# Fitting an antibody around a lysine of EF1B

Let us begin with a lysine. It stood on a strand of the target, and in the starting model its positive charge was met by a cluster of acidic side chains from an antibody Fv. The target was the guanine nucleotide exchange domain of a monocot protein related to the beta/delta subunits of translation elongation factor EF1B.

Here is the target: MAGQKLSVLLDVKPWDDETDMVKLEEAVRSVKMEGLTWGASKLVPVGFGMNKLQIMMTVVDDLVCVDDLVEDHLCAEPVNEYVQSCDIASFNKICKCFRA

And here is the starting Fv: VH: EVKLHQSGAELVNPGASVKISCKAPGYDFALTDVEWVKQRPGHGLEWIGEILPGRGITNYNEKFKDKATFTADTSSNTAYMQLSSLTSDDSAVYYCAKEDFKYWGQGTTVTVSS VL: DIELTQSPSSMYASLGERVTITCKASQDIYGVLNWFQQKPGKSPKTLIYHADFLGDGVPSRFSGSGSGQDYSLIISSLEFEDMGIYYCLQDNYDPYTFGGGTKLELK

Structure prediction before any mutation:
């Protein structure tokens, strides 16, 4: 039985105003794993000439732990060349677990 | 312009089975669900279910659990839906979709003769 | 099952008009609502993801809004190629369900 799917909005912040946001989005979308579907995105101004990437993803809860995805993939090498931080802006359902 | 490619139209007898294919070129096929949708004129659209091809995990709409069977072949990037015990109510256009309905197949018309 | 009620079921509009199509869910679906367009004899084309994210290559005259149970698709200035049937889809809760459609015709 497949687990439930979660729709998660991520706020992805670059290191600085000189960070190539196209490359940042490419790096984020390059993360592949079973049960992870990347959705639509947009750039949102955050001041001082900087933008953040707001990006949707859908995850199969039994296969993808959102906290691990953020810590081990989005905020790790090689993606952290572009990504300073990644925060969960919203999600549509309570995750069954934040796996260790 | 990414499109999923579905197998061609089928004219079948009542009680028979049909197997529709859906080929997903250029994707990470195994990692994301393939969705199946039924469209009948005047009856709108119905979600049949989905398969996650890498593990073969299926999720069926209860209405279709005894009608539809999903399989996938990751070596050919092709998903399949078999419809069994066909009746006139199964006459419809059937679509596959991927990436949370971002990409759709062209549809496969199934006509059950009576 | 989540019922999606689209309004109107059909409508006529003139070129250049602002068109609004609504989709009401029977319970909160937390913005997990998609809009797609279907032209006669063609497969659906997804216009809007997750209430308000515009799809790639979709003209900017299309936009979406809403939350909770109430969602809208907006065409800011109707073009000839916008004729067709518009559907909403919720994929938050199993089974995923579609609205009944809105047929958009030119006056």
């Amino acid at each position: 039985m497949a687990g439930q799917k979660l729709s998660v909005l991520l706020d992805v912040k670059p290191w600085d105003d000189e960070t190539d946001m196209v490359k940042l989005e490419e790096a984020v979308r390059s993360v592949k794993m079973e049960g992870l579907t990347w959705g639509a995105s947009k750039l949102v101004p955050v001041g001082f000439g900087m933008n953040k990437l707001q990006i949707m993803m859908t995850v199969v809860d039994d296969l993808v732990c959102v906290d691990d995805l953020v810590e081990d993939h989005l905020c790790a090498e090689p993606v952290n060349e572009y990504v300073q931080s990644c925060d969960i802006a919203s999600f549509n359902k309570i995750c069954k677990c934040f796996r260790a | 312009e990414v499109k999923l490619h579905q197998s061609g139209a089928e004219l079948v007898n009542p009680g028979a089975s049909v197997k529709i294919s859906c080929k997903a070129p250029g994707y990470d096929f195994a990692l994301t669900d393939v969705e199946w949708v039924k469209q009948r004129p005047g009856h709108g659209l119905e979600w049949i279910g989905e398969i996650l091809p890498g593990r073969g995990i299926t999720n069926y709409n209860e209405k279709f659990k005894d009608k539809a069977t999903f399989t996938a072949d990751t070596s050919s990037n092709t998903a399949y839906m078999q419809l069994s015990s066909l009746t006139s109510d199964d006459s419809a256009v059937y679509y596959c979709a991927k990436e949370d309905f971002k990409y759709w197949g062209q549809g496969t018309t199934v006509t059950v003769s009576s | 099952d989540i019922e999606l009620t689209q309004s109107p079921s059909s409508m006529y509009a003139s070129l250049g008009e602002r068109v609004t199509i609504t989709c009401k869910a029977s319970q909160d679906i937390y913005g997990v609502l998609n809009w797609f367009q279907q032209k006669p004899g063609k497969s659906p084309k997804t216009l809007i993801y997750h209430a308000d994210f515009l799809g790639d290559g979709v003209p900017s005259r299309f936009s979406g809004s809403g939350s909770g149970q109430d969602y809208s698709l907006i065409i800011s200035s109707l073009e000839f190629e916008d004729m067709g049937i518009y559907y909403c889809l919720q994929d938050n809760y199993d089974p995923y369900t579609f609205g009944g459609g809105t047929k958009l015709e030119l006056k």

Every structure and every effect on binding described here came from computational prediction, not from the bench. Numbering runs sequentially along each chain, without an antibody scheme.

That lysine was target K5, and its salt-bridge partners were VH D33, E35 and E50. Nearby, CDR-H2 lay against the target loop carrying E34, while VL F53 rested on the target's strands.

## 1. VH R55Q

The VH R55Q variant was predicted to bind the target about as well as the start. In CDR-H2, the arginine had formed a salt bridge with target E34 and leaned on target L63. Glutamine gave up both, but kept the backbone hydrogen bond to E34 and added another hydrogen bond to it. A neutral partner apparently served this glutamate adequately. The swap was not kept.

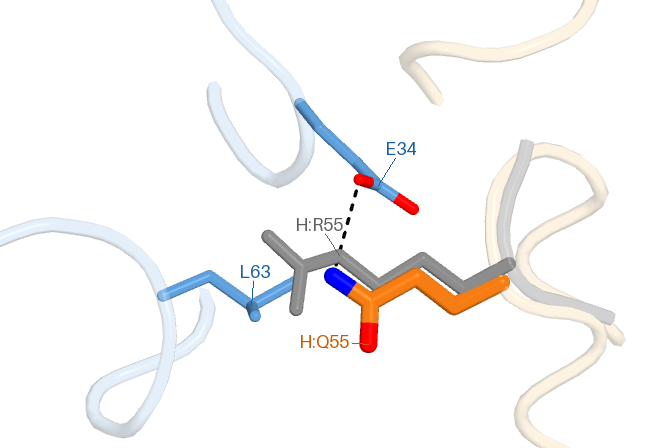
VH R55Q, with the old side chain in gray, the new one in orange, and target E34 and L63 in blue. These views use one predicted model apiece and draw its polar contacts as dashes; the description keeps to bonds found in a majority of the models.

## 2. VL F53H/N92V

With VL F53H/N92V applied, predicted binding was greatly reduced. F53, in CDR-L2, had covered target L9, A40, S41, K42 and M56, while VL N92, in CDR-L3, had hydrogen-bonded to target N92 and K93. The variant could not be placed reliably on the target and was dropped. Histidine may have suited that partly greasy patch poorly, and valine has no hydrogen-bonding side chain, but we cannot divide the blame.

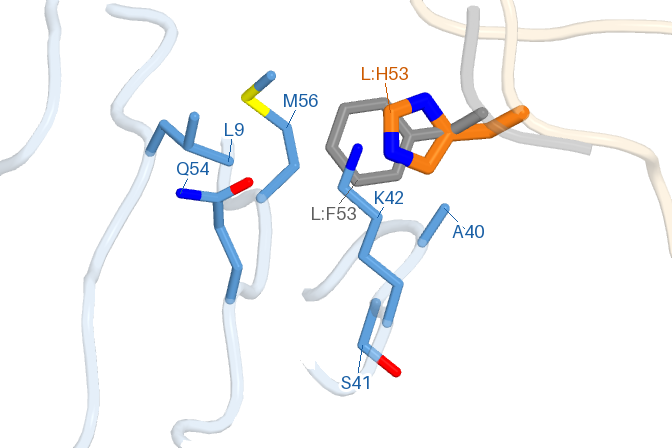
VL F53H, with target L9, A40, S41, K42, Q54 and M56.

## 3. VL Y30I

The binder was altered by VL Y30I, and its modelled grip stayed much as it was. The CDR-L1 tyrosine had only grazed target N92, whereas isoleucine settled against it. Closer contact with this polar loop residue brought no evident benefit, so tyrosine stayed.

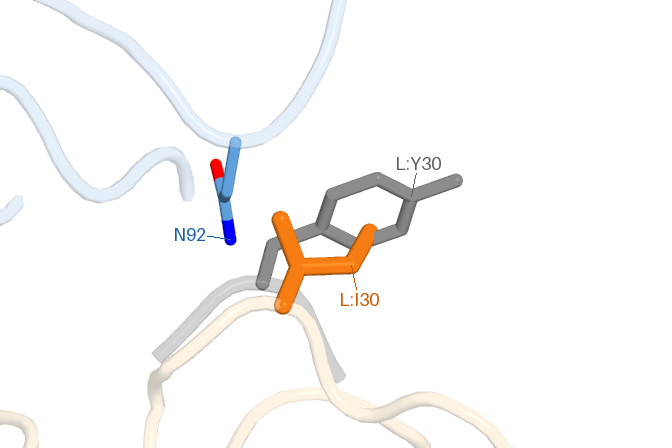
VL Y30I beside target N92.

## 4. VH L52V

The VH L52V variant was predicted to bind far worse and was discarded. Like leucine, valine at this CDR-H2 position lay against target E34, and VH I57 even gained contact with target L63. The contacts therefore do not explain the loss. Perhaps a shorter side chain, branched close to the backbone, filled the space less well.

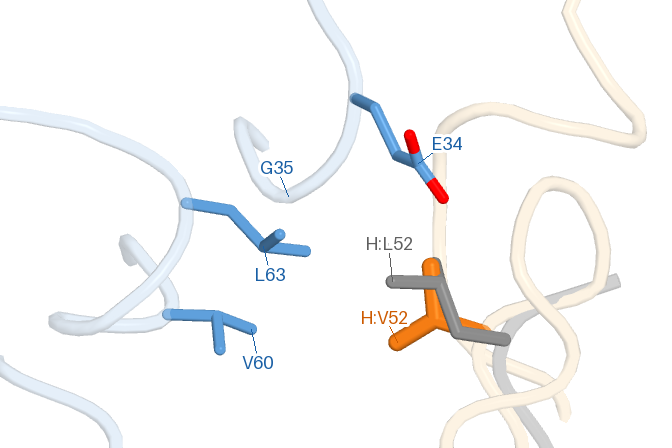
VH L52V, with target E34, G35, V60 and L63.

## 5. VH L52H

With VH L52H applied, computed binding fell sharply. Leucine had rested on target E34, but with histidine no dependable arrangement of the complex emerged, leaving no new contacts to inspect. A flat, polar ring was plausibly a poor substitute for leucine's hydrocarbon shape. Leucine remained.

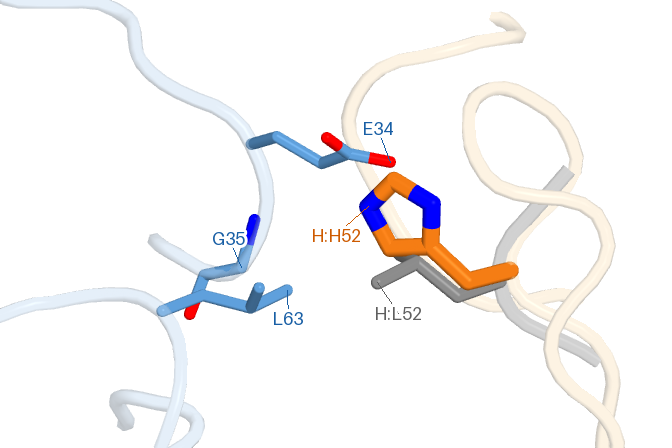
VH L52H superimposed on the earlier design's pose, with target E34, G35 and L63.

## 6. VH D28V/L52I

The binder was altered by VH D28V/L52I, and its predicted grip loosened. In CDR-H1, valine lost the salt bridge that D28 had made with target K32. Isoleucine still met target E34 and also reached V60. Elsewhere, VH I57 gained target L63, while VH D33 lost its bridge to target K5. The missing charge pairs, the altered branching at position 52, or both could have been responsible. Neither swap was kept.

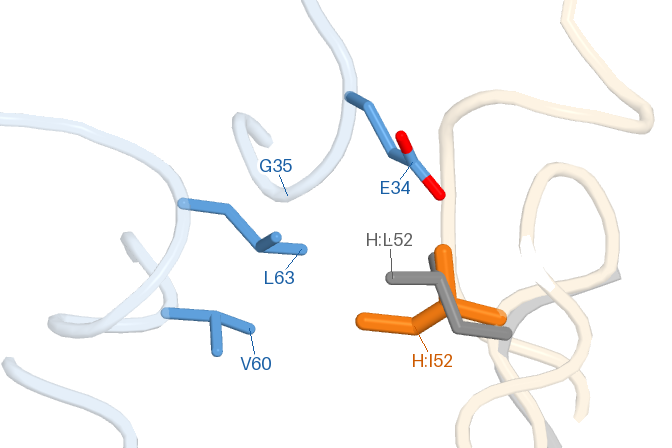
VH L52I, with target E34, G35, V60 and L63.

## 7. VH D100F

The VH D100F variant bound the target worse in the prediction. This CDR-H3 aspartate had touched target T37 and T58 and hydrogen-bonded to T58. Phenylalanine retained only the packing against T58. These threonines seemingly preferred a small polar partner to a bulky ring, and the aspartate stayed.

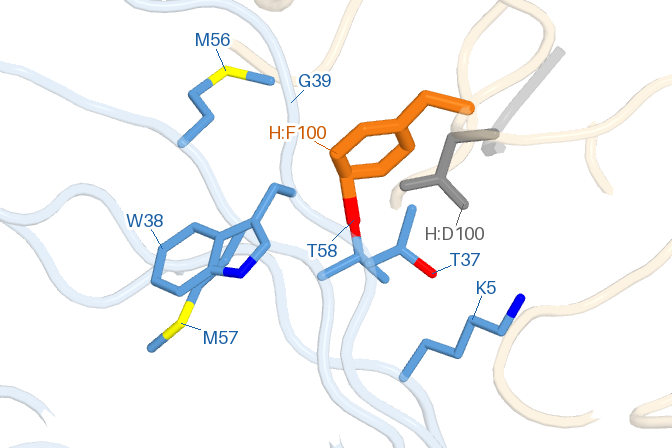
VH D100F, with target residues including K5, T37, M56 and T58.

## 8. VH L52F

With VH L52F applied, binding was expected to be much weaker. The ring lay against target K5 and V60 instead of E34, and the swap was dropped. Notice that smaller, polar, differently branched and larger replacements had now all appeared in losing variants, although isoleucine was never tried alone. The likely lesson is that this position depended on leucine's particular shape.

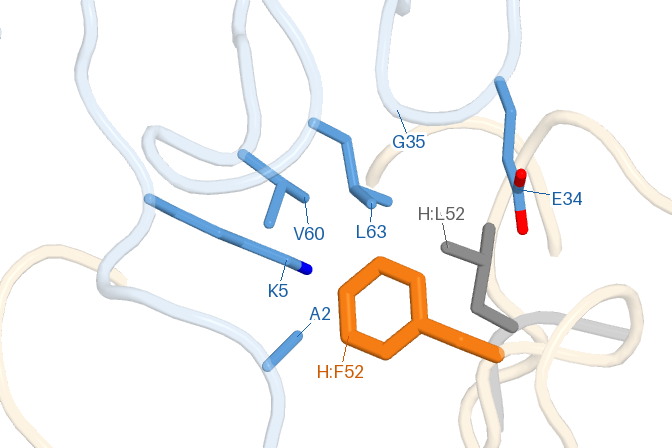
VH L52F, with target A2, K5, E34, G35, V60 and L63.

## 9. VH I57F

The binder received VH I57F, which left its computed grip about the same. In CDR-H2, isoleucine had touched target A2, and phenylalanine reached target L63 as well. There seemed to be room for a ring, but little reward for it. The starting Fv was still the best design so far.

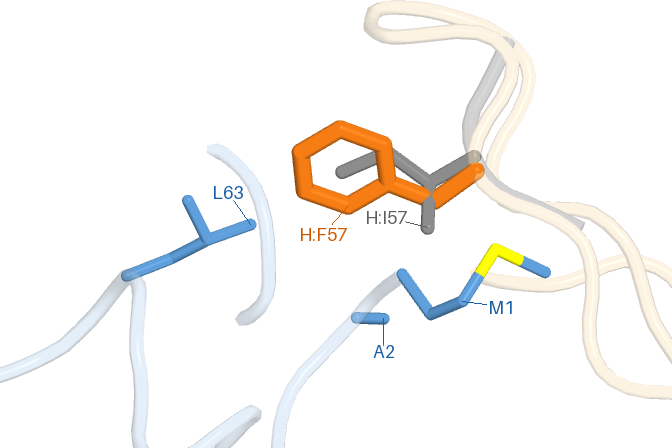
VH I57F beside target M1, A2 and L63.

## 10. VH A30K

The VH A30K variant was predicted to bind about as well. You might expect a lysine in CDR-H1 to pair with nearby target E34, but like the alanine it merely brushed that residue. No salt bridge formed, and the swap was not retained.

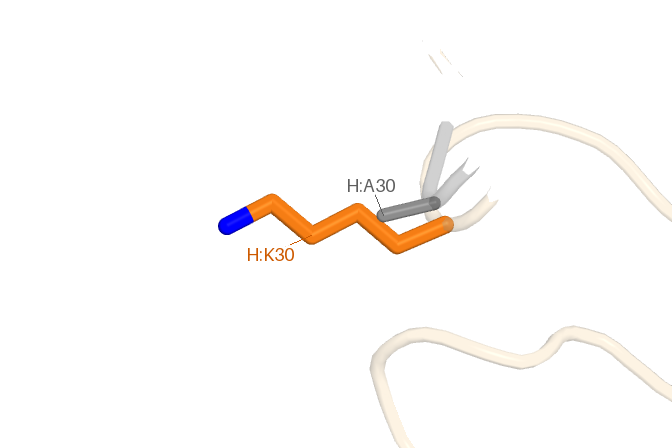
VH A30K, with no target residue near enough to be drawn.

## 11. VL Y93Q

With VL Y93Q applied, predicted binding was enhanced. The CDR-L3 tyrosine had made no consistent contact with the target, and glutamine only skimmed target K93. So faint a contact hardly explains the gain, though a slimmer, flexible polar side chain may have sat more comfortably there. This variant became the best design so far.

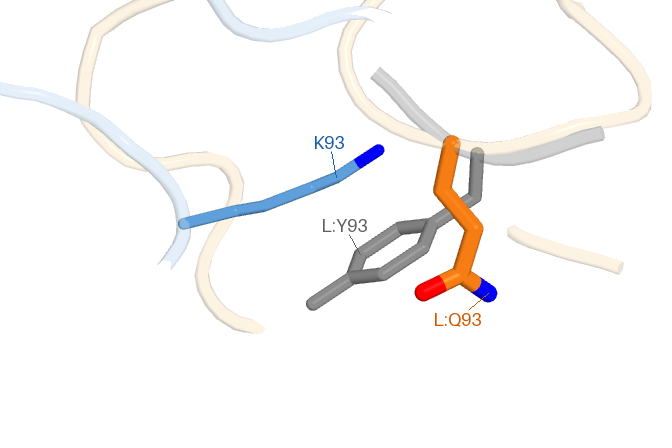
VL Y93Q beside target K93.

## 12. VH E50W

That design was altered by VH E50W, and its modelled grip tightened. The CDR-H2 glutamate had formed a salt bridge with target K5. Tryptophan instead packed against target G3, K5 and V60. Around it, VH L52 gained contact with target G35, VH I57 with target L63, and VH N59 hydrogen-bonded to the backbone of target G3.

Why might giving up a salt bridge help? Lysine carries its charge on a long hydrocarbon stem. With VH D33 and E35 still answering the charge, a broad ring covering the stem and its neighbours was probably worth more than another acid. The swap was carried forward with VL Y93Q.

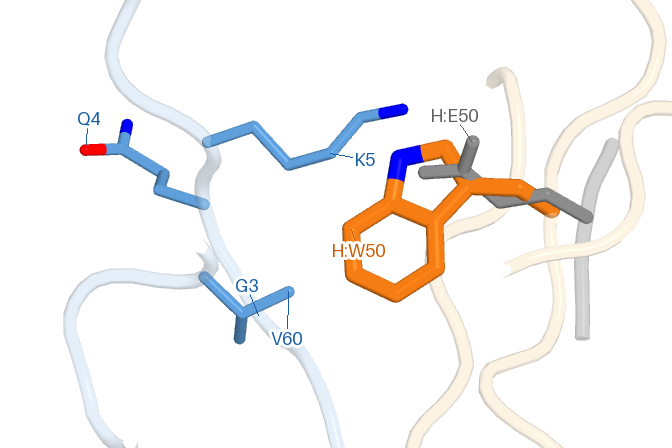
VH E50W, with target G3, Q4, K5 and V60.

## 13. VH R55T

The VH R55T variant was expected to bind about as well as the best design so far. Threonine lost the salt bridge with target E34, yet preserved the backbone hydrogen bond to it and the packing against target E34 and L63. As with glutamine, the charge looked dispensable. The swap was not adopted.

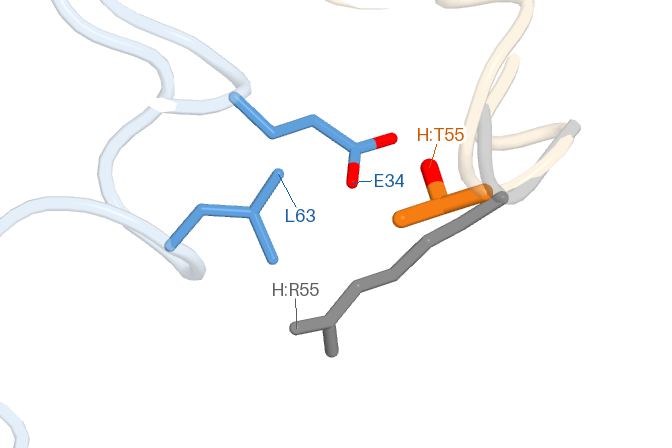
VH R55T beside target E34 and L63.

## 14. VH G56T

With VH G56T applied, computed binding was roughly maintained. Neither glycine nor threonine at this CDR-H2 position engaged the target steadily. VH L52 lost its packing against target E34 at no clear cost, another hint that leucine's value went beyond that contact. Glycine stayed.

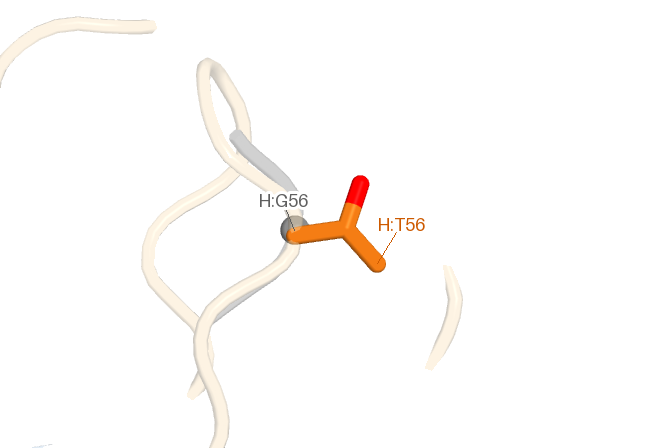
VH G56T, with no target residue close enough to appear.

## 15. VH R55S/VL Y30N

The binder was altered by VH R55S/VL Y30N, and its predicted grip tightened. Serine kept the backbone hydrogen bond to target E34 and exchanged arginine's salt bridge and packing for another hydrogen bond to that glutamate. Asparagine, like the tyrosine before it, scarcely reached target N92. Meanwhile, VH W50 gained contact with target Q4, and VH L52 with target V60. A smaller residue may have let CDR-H2 settle closer, but neither swap was tested alone, so the credit belongs to the pair. Both were kept.

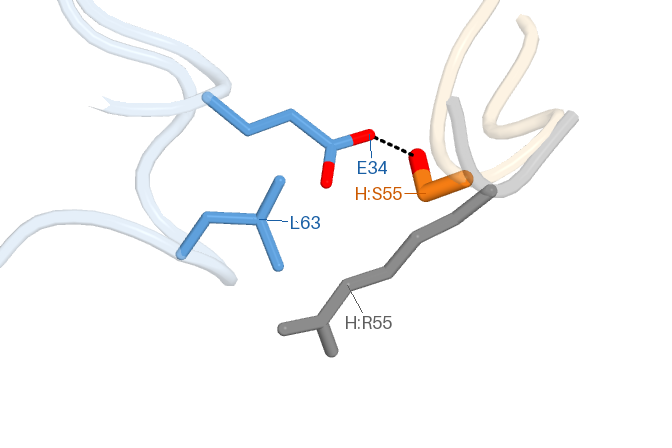
VH R55S beside target E34 and L63.

## What this target wanted from a binder

The overall best design carried VH E50W/R55S and VL Y30N/Y93Q. It was predicted to bind far better than the start, with a confidently modelled interface.

Here is its sequence: VH: EVKLHQSGAELVNPGASVKISCKAPGYDFALTDVEWVKQRPGHGLEWIGWILPGSGITNYNEKFKDKATFTADTSSNTAYMQLSSLTSDDSAVYYCAKEDFKYWGQGTTVTVSS VL: DIELTQSPSSMYASLGERVTITCKASQDINGVLNWFQQKPGKSPKTLIYHADFLGDGVPSRFSGSGSGQDYSLIISSLEFEDMGIYYCLQDNQDPYTFGGGTKLELK

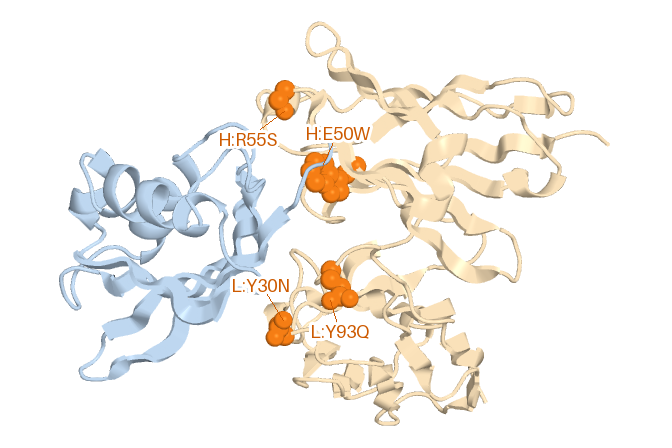
The whole final complex, with the target in pale blue, the binder in pale orange, and side chains differing from the start as orange spheres.

That brings us back to target K5. The predictions favored surrounding it with both charge and packing: acids at VH 33, 35 and 100, and tryptophan at VH 50. VH D100 also hydrogen-bonded to target T58, and phenylalanine there fared worse.

Along the target's E34 loop, they favored leucine at VH 52, the position where valine, histidine and phenylalanine each cost heavily. VH 55 was more forgiving, accepting neutral polar side chains while its backbone hydrogen bond persisted. On the light chain, the best design had polar amides at VL 30 and 93, on the fringe of the interface.

The predictions also supported keeping the acid VH D28 against target K32, the aromatic VL F53 over target L9 and M56, and the hydrogen-bonding VL N92 against target N92, although that evidence came only from paired swaps. Finally, they argued against adding contact for its own sake, since several variants touched new target residues with no gain in predicted binding.